The starting design is a 73-residue minibinder that lays two helices and part of a long connecting loop against the cell division protein ZapA from a Clostridiaceae bacterium.

Target sequence: MEIKNKVTIKIAGTEYTVKGSEPEEYIHKLGFFVDKKMTQIMEKNSMLSTCMAAVLTALNIADDYMKAEEKNKALQDELEKTKKELAALKEENERISAENKILVSSNTQLQLELSKSESELREARKTFERFSNRNEGNKR

Starting design: SVREKILKLLRLAAEAYAKAAGNGEPIDPFRSDDDDDDDDDGFLYIDPKDSGNPGEAAAVAVVLNVAYLAAKS

Predicted starting complex, target first:
């Protein structure tokens, strides 16, 4: 069910009764916005009729809207670019993480092999010292 | 689309103003002067009983609707 509101607003010194489906508060806010814009343009150019001031105000509002749409599109494009860069970075992070896991495992295995080699060297040194001591003892 | 509606409103304003400058009266598509204007077409309408100068009222209606469409987008 739609309700049509009648709201009286004042624009550039003249009252207008506006009909629409928007809440009264919104229509008042819209009227205030338009009045402010028209007044600013008329202050900058005191020779403008109300009709010409309204036309110029409409052009300025449309220009602002179109520039904002261009910025919105540019931001959306940048967001999409950033999303792609984030996905690529996540993939690289996962690759590096997997490589790190492999390197940690390899490092652990090399440390184990080193410990084993050190133990074997230690045992070989003991055998050599035992053999060397027998020879010295035989000299007597 | 909102952009297309705004461009259409700007064209109407330019044509109406050109006719006023050339000899004709502005065209006001937003005057609500009959009883079957209950249809909601997404625009705001000005009550003709409250408006003074028809040319100014037409221009104000256009700027009001351009602002309305821009704000709703």
């Amino acid at each position: 069910m739609e309700i049509k509101n009648k709201v009286t607003i004042k624009i550039a010194g003249t009252e207008y009764t506006v009909k629409g489906s928007e809440p009264e508060e919104y229509i008042h806010k819209l009227g205030f916005f338009v009045d402010k814009k028209m007044t600013q343009i008329m202050e900058k150019n005191s020779m403008l009729s109300t009709c010409m001031a309204a036309v110029l105000t409409a052009l300025n509002i449309a220009d602002d809207y179109m520039k904002a749409e261009e910025k919105n599109k540019a931001l959306q494009d940048e967001l999409e670019k950033t999303k792609k860069e984030l996905a690529a970075l996540k993939e690289e992070n996962e690759r590096i993480s997997a490589e790190n896991k492999i390197l940690v495992s390899s490092n652990t295995q090399l440390q184990l092999e080193l410990s084993k080699s050190e133990s074997e060297l230690r045992e070989a040194r003991k055998t050599f010292e035992r053999f060397s001591n027998r020879n010295e003892g035989n000299k007597r | 689309s909102v952009r297309e509606k705004i461009l259409k409103l700007l064209r109407l304003a330019a044509e109406a103003y050109a006719k006023a400058a050339g000899n004709g009266e502005p065209i006001d598509p937003f005057r609500s002067d009959d009883d079957d204007d209950d249809d909601d077409d997404g625009f705001l309408y000005i009550d003709p009983k409250d408006s003074g100068n028809p040319g100014e009222a037409a221009a104000v209606a256009v700027v009001l609707n351009v602002a309305y469409l821009a704000a709703k987008s």

The binder's first helix rests Ile6, Leu7 and Leu10 on the target helix running from Ala58 to Met66. Its second helix covers a largely hydrophobic surface, with Val63 against target Val34, Ala54, Thr57 and Ala58, and Leu64 against target Ile9, Val18 and Leu30. The loop follows the edge of a ZapA strand, making backbone hydrogen bonds to its Thr17 and Lys19. All structures and binding effects here, however reasonable they look, are computed and not measured.

Round 1 mutates the binder's Ser51 to Tyr and Val60 to Ile, and the pair is predicted to stabilize the complex. Tyr51 still lies on target Tyr16 and adds a hydrogen bond to the backbone of target Thr17, although the binder's Asp47 and Asp50 lose their bonds to that residue. Ile60 keeps valine's contacts with target Ile11 and Tyr16 and extends to Met38, plausibly filling spare hydrophobic space. Either mutation could be responsible, and both enter the running best.

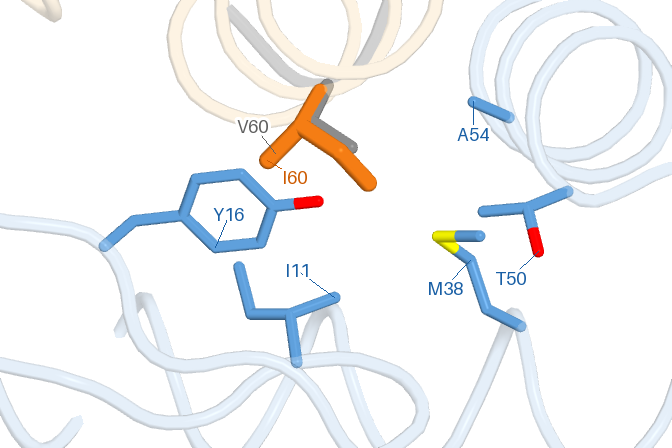
Val60 to Ile beside target Ile11, Tyr16 and Met38, with the old side chain in gray, the new one in orange and target residues in blue. Each close-up shows one of several predicted models, with close polar atoms joined by dashes; the discussion ignores those that don't recur across predictions.

Round 2 changes Ala59, Leu64 and Ala70 each to Val, and Ser73 to Glu. The result is inferior by the score. Leu64 sat firmly on target Ile9, Val18 and Leu30, whereas the shorter valine only grazes its surroundings, a likely cost. Val59 trades target Cys51 for Ala54, and Val70 adds target Ile61, but the set is dropped.

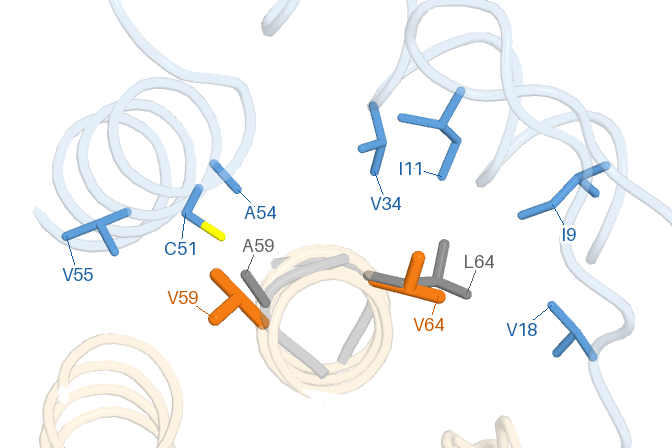
Leu64 to Val and Ala59 to Val, with target Ile9, Val18, Cys51 and Ala54.

In round 3, Ala20 to Tyr leaves the score essentially level. Neither side chain makes a lasting contact with ZapA in this model, so the running best keeps alanine.

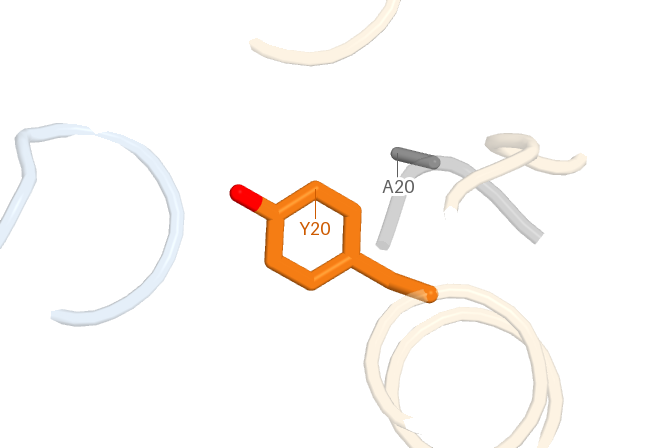
Ala20 to Tyr, with no target residue near enough to be drawn.

Round 4 combines Tyr51 to Trp, Ala57 to Tyr, Val63 to Ile and Ala70 to Ile, and is predicted to destabilize the complex severely. The binder can no longer be placed reliably, so there are no new contacts to read. Crowding is possible, particularly where Val63 was already closely surrounded, but no single mutation can be blamed.

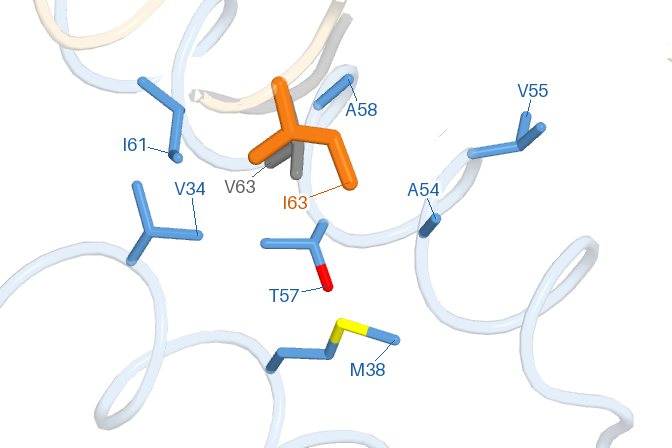
Val63 to Ile among target Val34, Ala54, Thr57 and Ala58.

Round 5 brings Ala13 to Ser, Tyr45 to Ala, Tyr51 to His and Val66 to Trp, a combination far inferior by the score. His51 lacks tyrosine's hydrogen bond to target Thr17, and Ala45 keeps its backbone bond to target Lys19 but stops packing against it. Trp66 spreads onto target Tyr65, while the binder's Val2 and Leu10 lose target Tyr65 and Ala58 respectively. The large ring may be displacing the first helix.

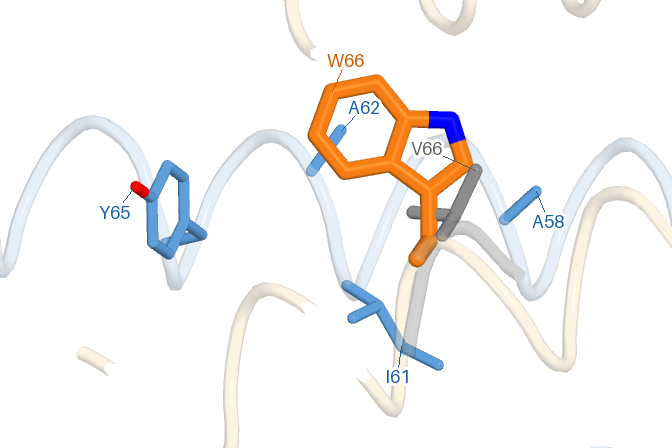
Val66 to Trp against target Ala58, Ile61, Ala62 and Tyr65.

Ile60 to Asn and Leu64 to Met, in round 6, are predicted to weaken the complex greatly. Asn60 makes a hydrogen bond to target Tyr16 but gives up Met38, and Met64 gains neighbors while losing target Val18. An amide shedding its water to enter a greasy site probably costs more than one hydrogen bond repays.

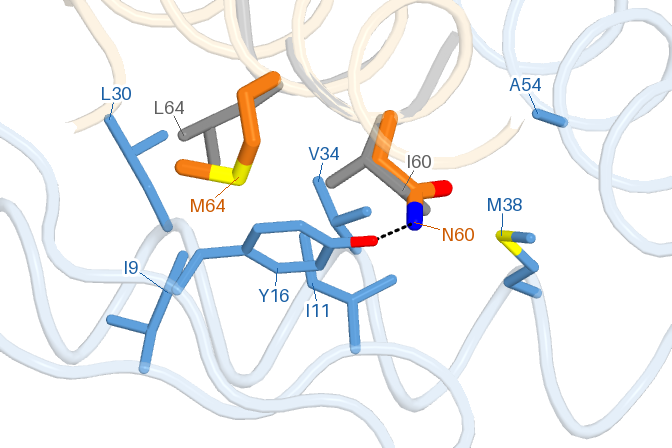
Leu64 to Met and Ile60 to Asn, with target Ile9, Ile11, Tyr16, Leu30 and Met38.

Round 7 takes Val2 to Thr, Gly55 to Tyr, Ala59 to Leu and Val63 to Ala, and the design is superior by the score. Leu59 reaches target Val55 as well as Cys51. Ala63 keeps only target Ala58, yet the binder's Ala67 now meets target Ile61, as though a smaller side chain lets the helix settle differently. Thr2 stays on target Tyr65, and Tyr55 hardly engages ZapA. The four are carried forward together, their separate shares unknown.

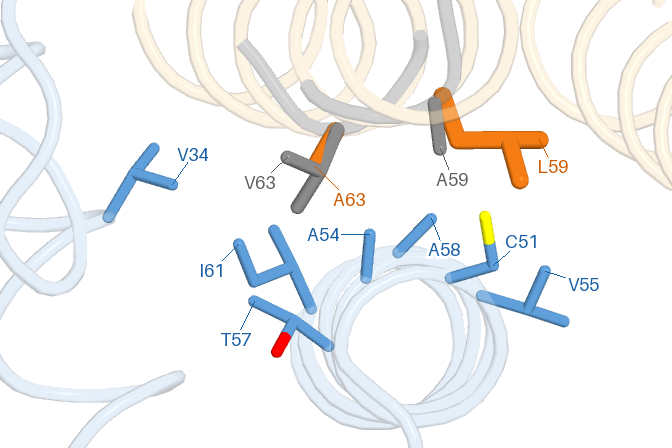
Val63 to Ala and Ala59 to Leu, with target Val34, Cys51, Val55 and Ala58.

With Ile46 to Thr and Tyr55 to Val, round 8 is predicted to destabilize the complex. Thr46 gains a hydrogen bond to the backbone of target Thr17 but surrenders isoleucine's packing on target Tyr16 and Val18. Val55 of the binder does touch target Cys51, so the lost hydrophobic cover on the strand seems the likelier problem.

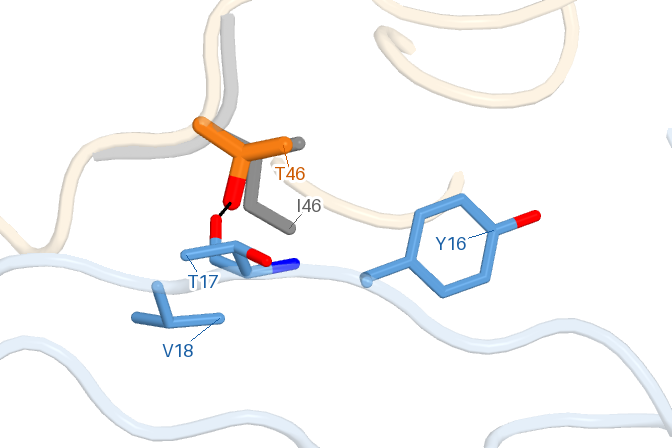
Ile46 to Thr beside target Tyr16, Thr17 and Val18.

Round 9 mutates Arg3 to Lys, Phe43 to Asp, Glu56 to Leu and Ala70 to Tyr, with no appreciable change in the score. Lys3 and Leu56 keep their predecessors' contacts, position 43 stays peripheral, and Tyr70 adds target Asp64 and Ala68. These sites may be tolerant, or gains and losses may cancel. The running best is unchanged.

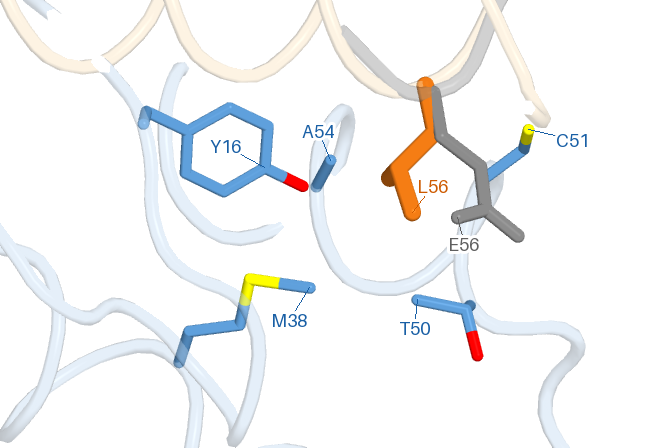
Glu56 to Leu near target Thr50 and Cys51.

Round 10 pairs Val62 to Ile with three reversions, Tyr51 to Ser, Leu59 to Ala and Ala63 to Val, and comes out inferior by the score. Ser51 loses the hydrogen bond and most of its hold on target Tyr16, Ala59 falls short of target Val55, and Ile62 finds no stable partner. Val63 recovers its old neighbors, but the binder's Ala67 leaves target Ile61, again suggesting that bulk at 63 affects how the helix sits.

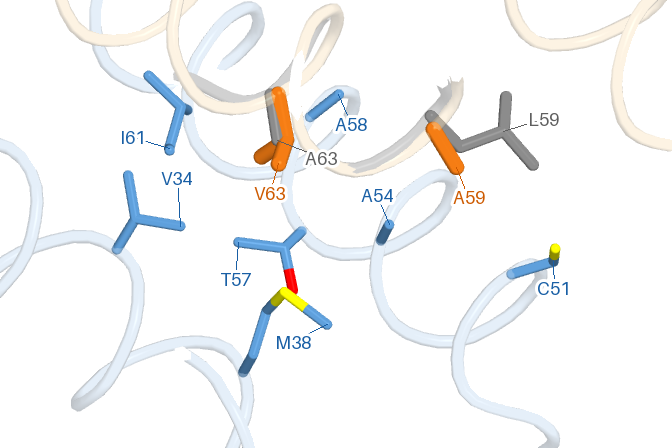
Ala63 to Val and Leu59 to Ala, with target Val34, Cys51, Ala54 and Ala58.

In round 11, Ile6 to Leu and Leu10 to Ala are predicted to destabilize the complex substantially. Ala10 cannot reach target Ala58 and Leu59, Leu6 keeps target Tyr65 but loses Ala62, and the binder's Leu7 comes off target Met66. Much of the first helix's hydrophobic grip appears to go at once.

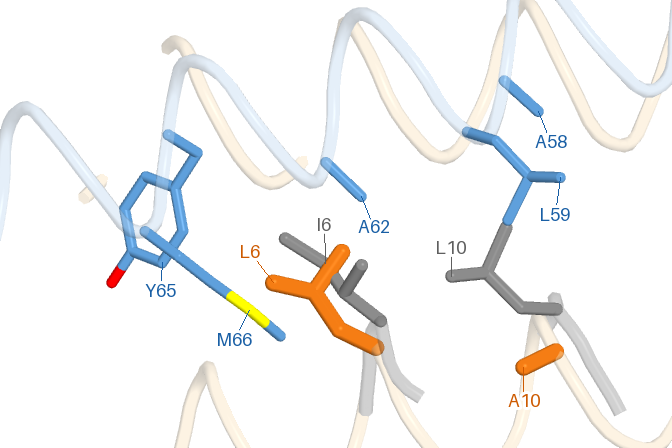
Ile6 to Leu and Leu10 to Ala, facing target Ala58, Leu59, Ala62 and Tyr65.

Arg3 to Glu and Ala63 to Lys make round 12 far inferior by the score. No dependable binding pose emerges. Arg3 had rested on target Met66 and Ala63 on target Ala58; forcing a long, charged side chain into the mostly nonpolar site at 63 is a reasonable suspect, though the charge reversal may contribute.

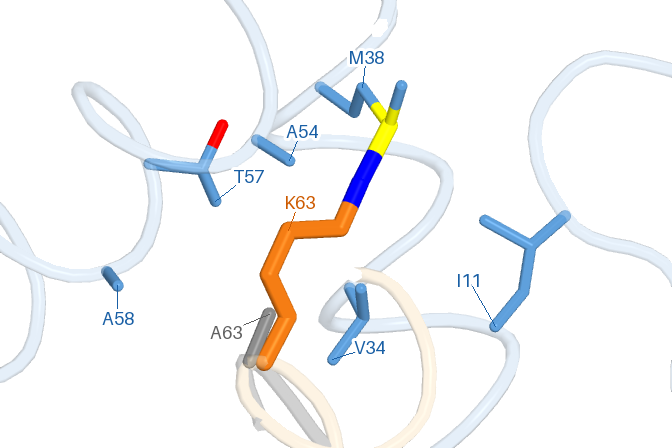
Ala63 to Lys among target Ile11, Val34, Met38 and Ala58.

Round 13 tries Tyr45 to Phe, Glu56 to Asn, Ala63 to Leu and Leu64 to Val, and the predicted destabilization is large. Phe45 preserves the backbone bond to target Lys19, while Asn56 loses target Cys51. Leu63 touches target Val34, Ala54 and Thr57 in addition to Ala58, but Val64 again only brushes its pocket. Bulk seems to have moved from a site that needs it to one with little room.

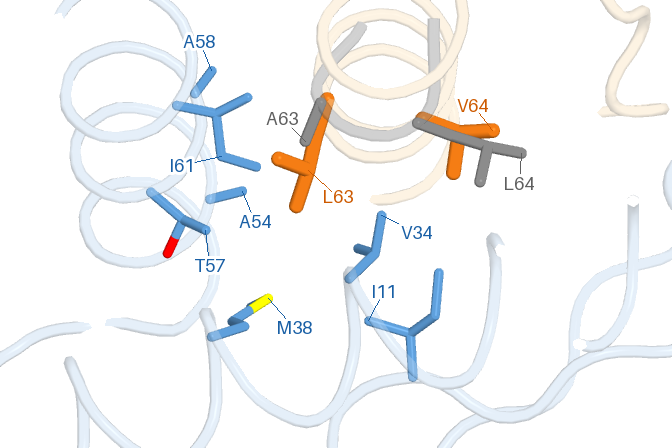
Ala63 to Leu and Leu64 to Val, with target Ile11, Val34, Ala54 and Ala58.

Round 14, with Leu7 to Met, Glu56 to Asp, Leu64 to Phe and Ala71 to Glu, is inferior by the score. Met7 stays on target Met66, Asp56 hydrogen-bonds to the backbone of target Cys51, and Phe64 keeps leucine's partners while adding target Gly31. The binder's Leu44 shifts off target Ile27, perhaps nudged by the ring, but the contacts offer no clear explanation.

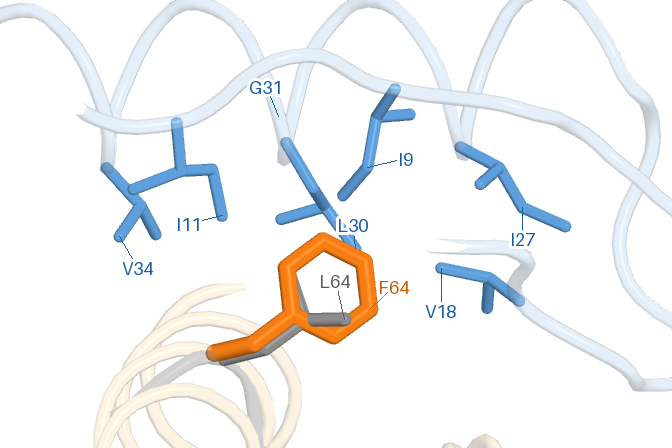
Leu64 to Phe among target Ile9, Val18, Leu30 and Gly31.

Leu59 to Phe, alone in round 15, is predicted to destabilize the complex. Both side chains lie on target Cys51 and Val55, so the contacts do not explain the difference. Presumably leucine fits this patch better than a flat, rigid ring.

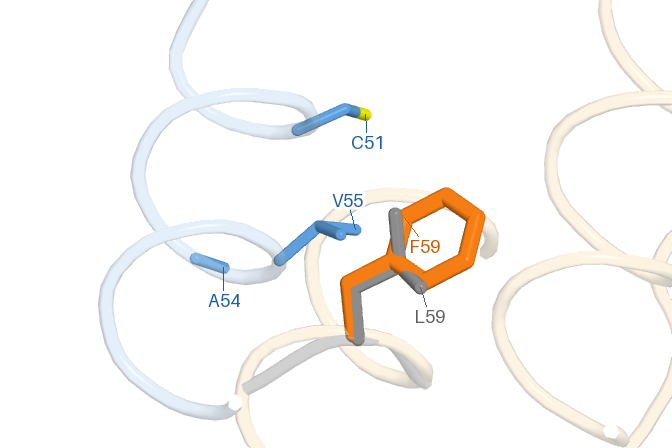
Leu59 to Phe against target Cys51, Ala54 and Val55.

Round 16 changes Ile6 to Gly and Ala71 to Glu, and is markedly inferior by the score. Glycine abandons target Ala62 and Tyr65, and the binder's Thr2 loses that tyrosine too. Glu71 comes to rest on target Tyr26. The missing side chain at 6, together with glycine's tendency to loosen helices, probably matters most.

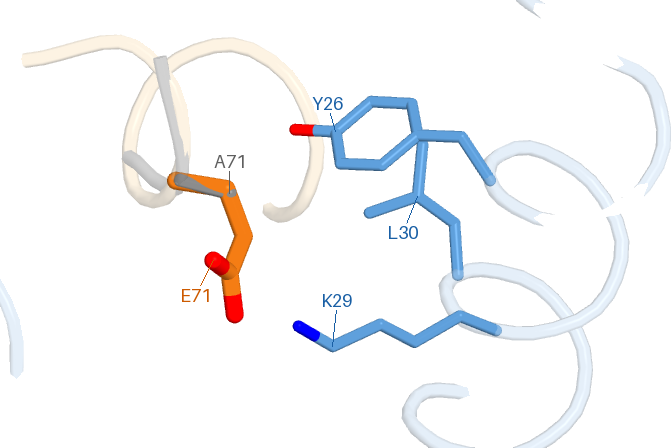
Ala71 to Glu near target Tyr26, Lys29 and Leu30.

Round 17 introduces Asp40 to Tyr, Tyr51 to Leu, Ala63 to Met and Ser73 to Trp, which together are predicted to destabilize the complex strongly. Tyr40 loses target Lys4, Leu51 lacks the hydrogen bond to target Thr17, and Trp73 remains on target Tyr65. Met63 extends as far as target Ile11 and Met38, which the binder's Ile60 already covers, so its extra contacts may signify crowding.

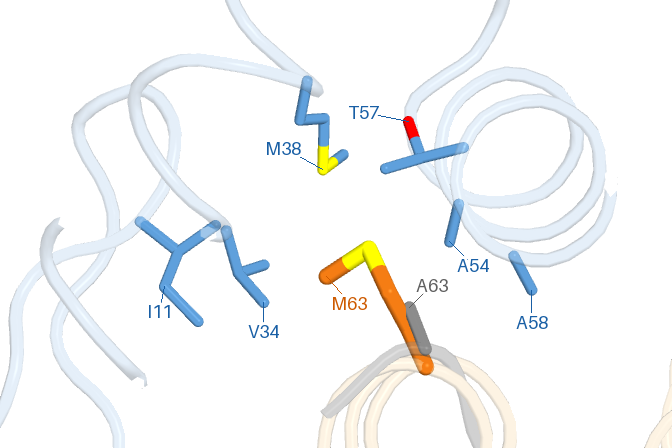
Ala63 to Met among target Ile11, Val34, Met38 and Ala58.

Round 18 repeats Ala20 to Tyr on the current running best, and this time it is superior by the score. Where alanine made no lasting contact, the ring now lies on target Cys51. The background differs from round 3 only by the mutations of round 7, so these presumably set up the contact, perhaps through Leu59 on the same cysteine. Tyr20 is kept.

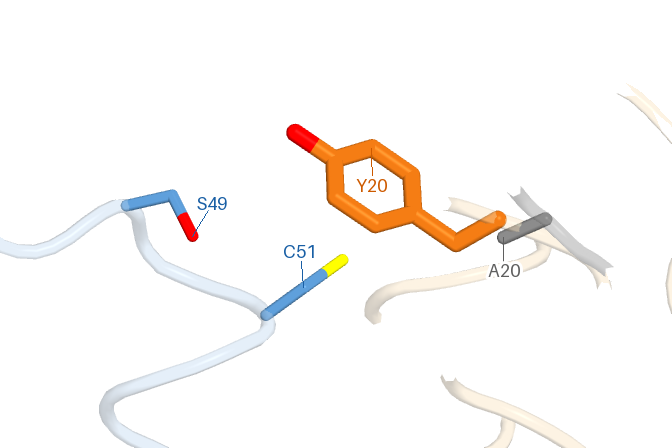
Ala20 to Tyr beside target Ser49 and Cys51.

In round 19, Tyr20 to Trp is predicted to destabilize the complex. Tryptophan also touches target Cys51 and gains no other partner. The contacts leave the reason open, though size or the missing hydroxyl could matter, and tyrosine stays.

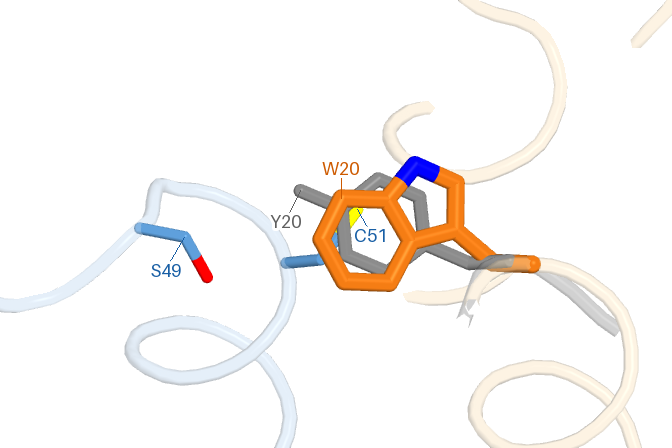
Tyr20 to Trp beside target Ser49 and Cys51.

The overall best is the design from round 18, far superior to the start by the score and with a confidently modelled interface. It carries Val2 to Thr, Ala20 to Tyr, Ser51 to Tyr, Gly55 to Tyr, Ala59 to Leu, Val60 to Ile and Val63 to Ala.

Final design: STREKILKLLRLAAEAYAKYAGNGEPIDPFRSDDDDDDDDDGFLYIDPKDYGNPYEAALIAVALNVAYLAAKS

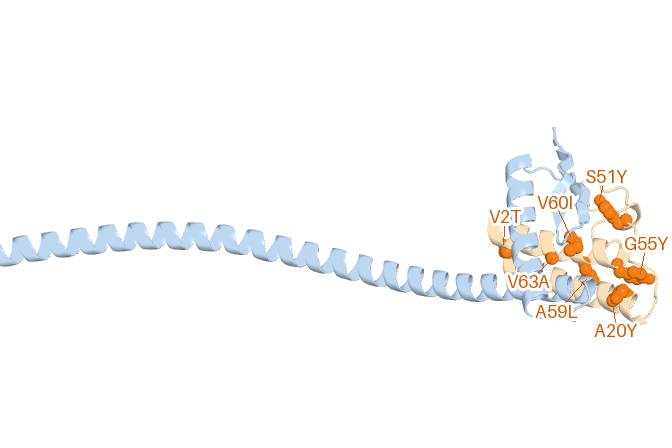
The whole final complex, with the target in pale blue, the binder in pale orange and side chains that differ from the start as orange spheres.

For this target, the predictions favor hydrophobic side chains closely matched in size to their sites. On the binder's first helix, Ile6, Leu7 and Leu10 cover ZapA from Ala58 to Met66. On the second, Ile60 meets target Ile11, Tyr16 and Met38, Leu64 fills the pocket of target Ile9, Val18 and Leu30, and position 63 appears best left as alanine. The patch around target Cys51 prefers leucine to phenylalanine at binder position 59 and, in that setting, tyrosine to alanine or tryptophan at 20. Along the target strand, the favored loop keeps the backbone bond from Tyr45 to target Lys19, a hydrophobic Ile46, and Tyr51 both packing on target Tyr16 and bonding to Thr17.

The predictions argue against trimming binder positions 6, 10 or 64, putting polar groups at 46 or 60, and adding bulk or charge at 63 or a large ring at 66. Those warnings rest on combined mutations, so they are less certain than the preferences at 20 and 59, which were tested singly.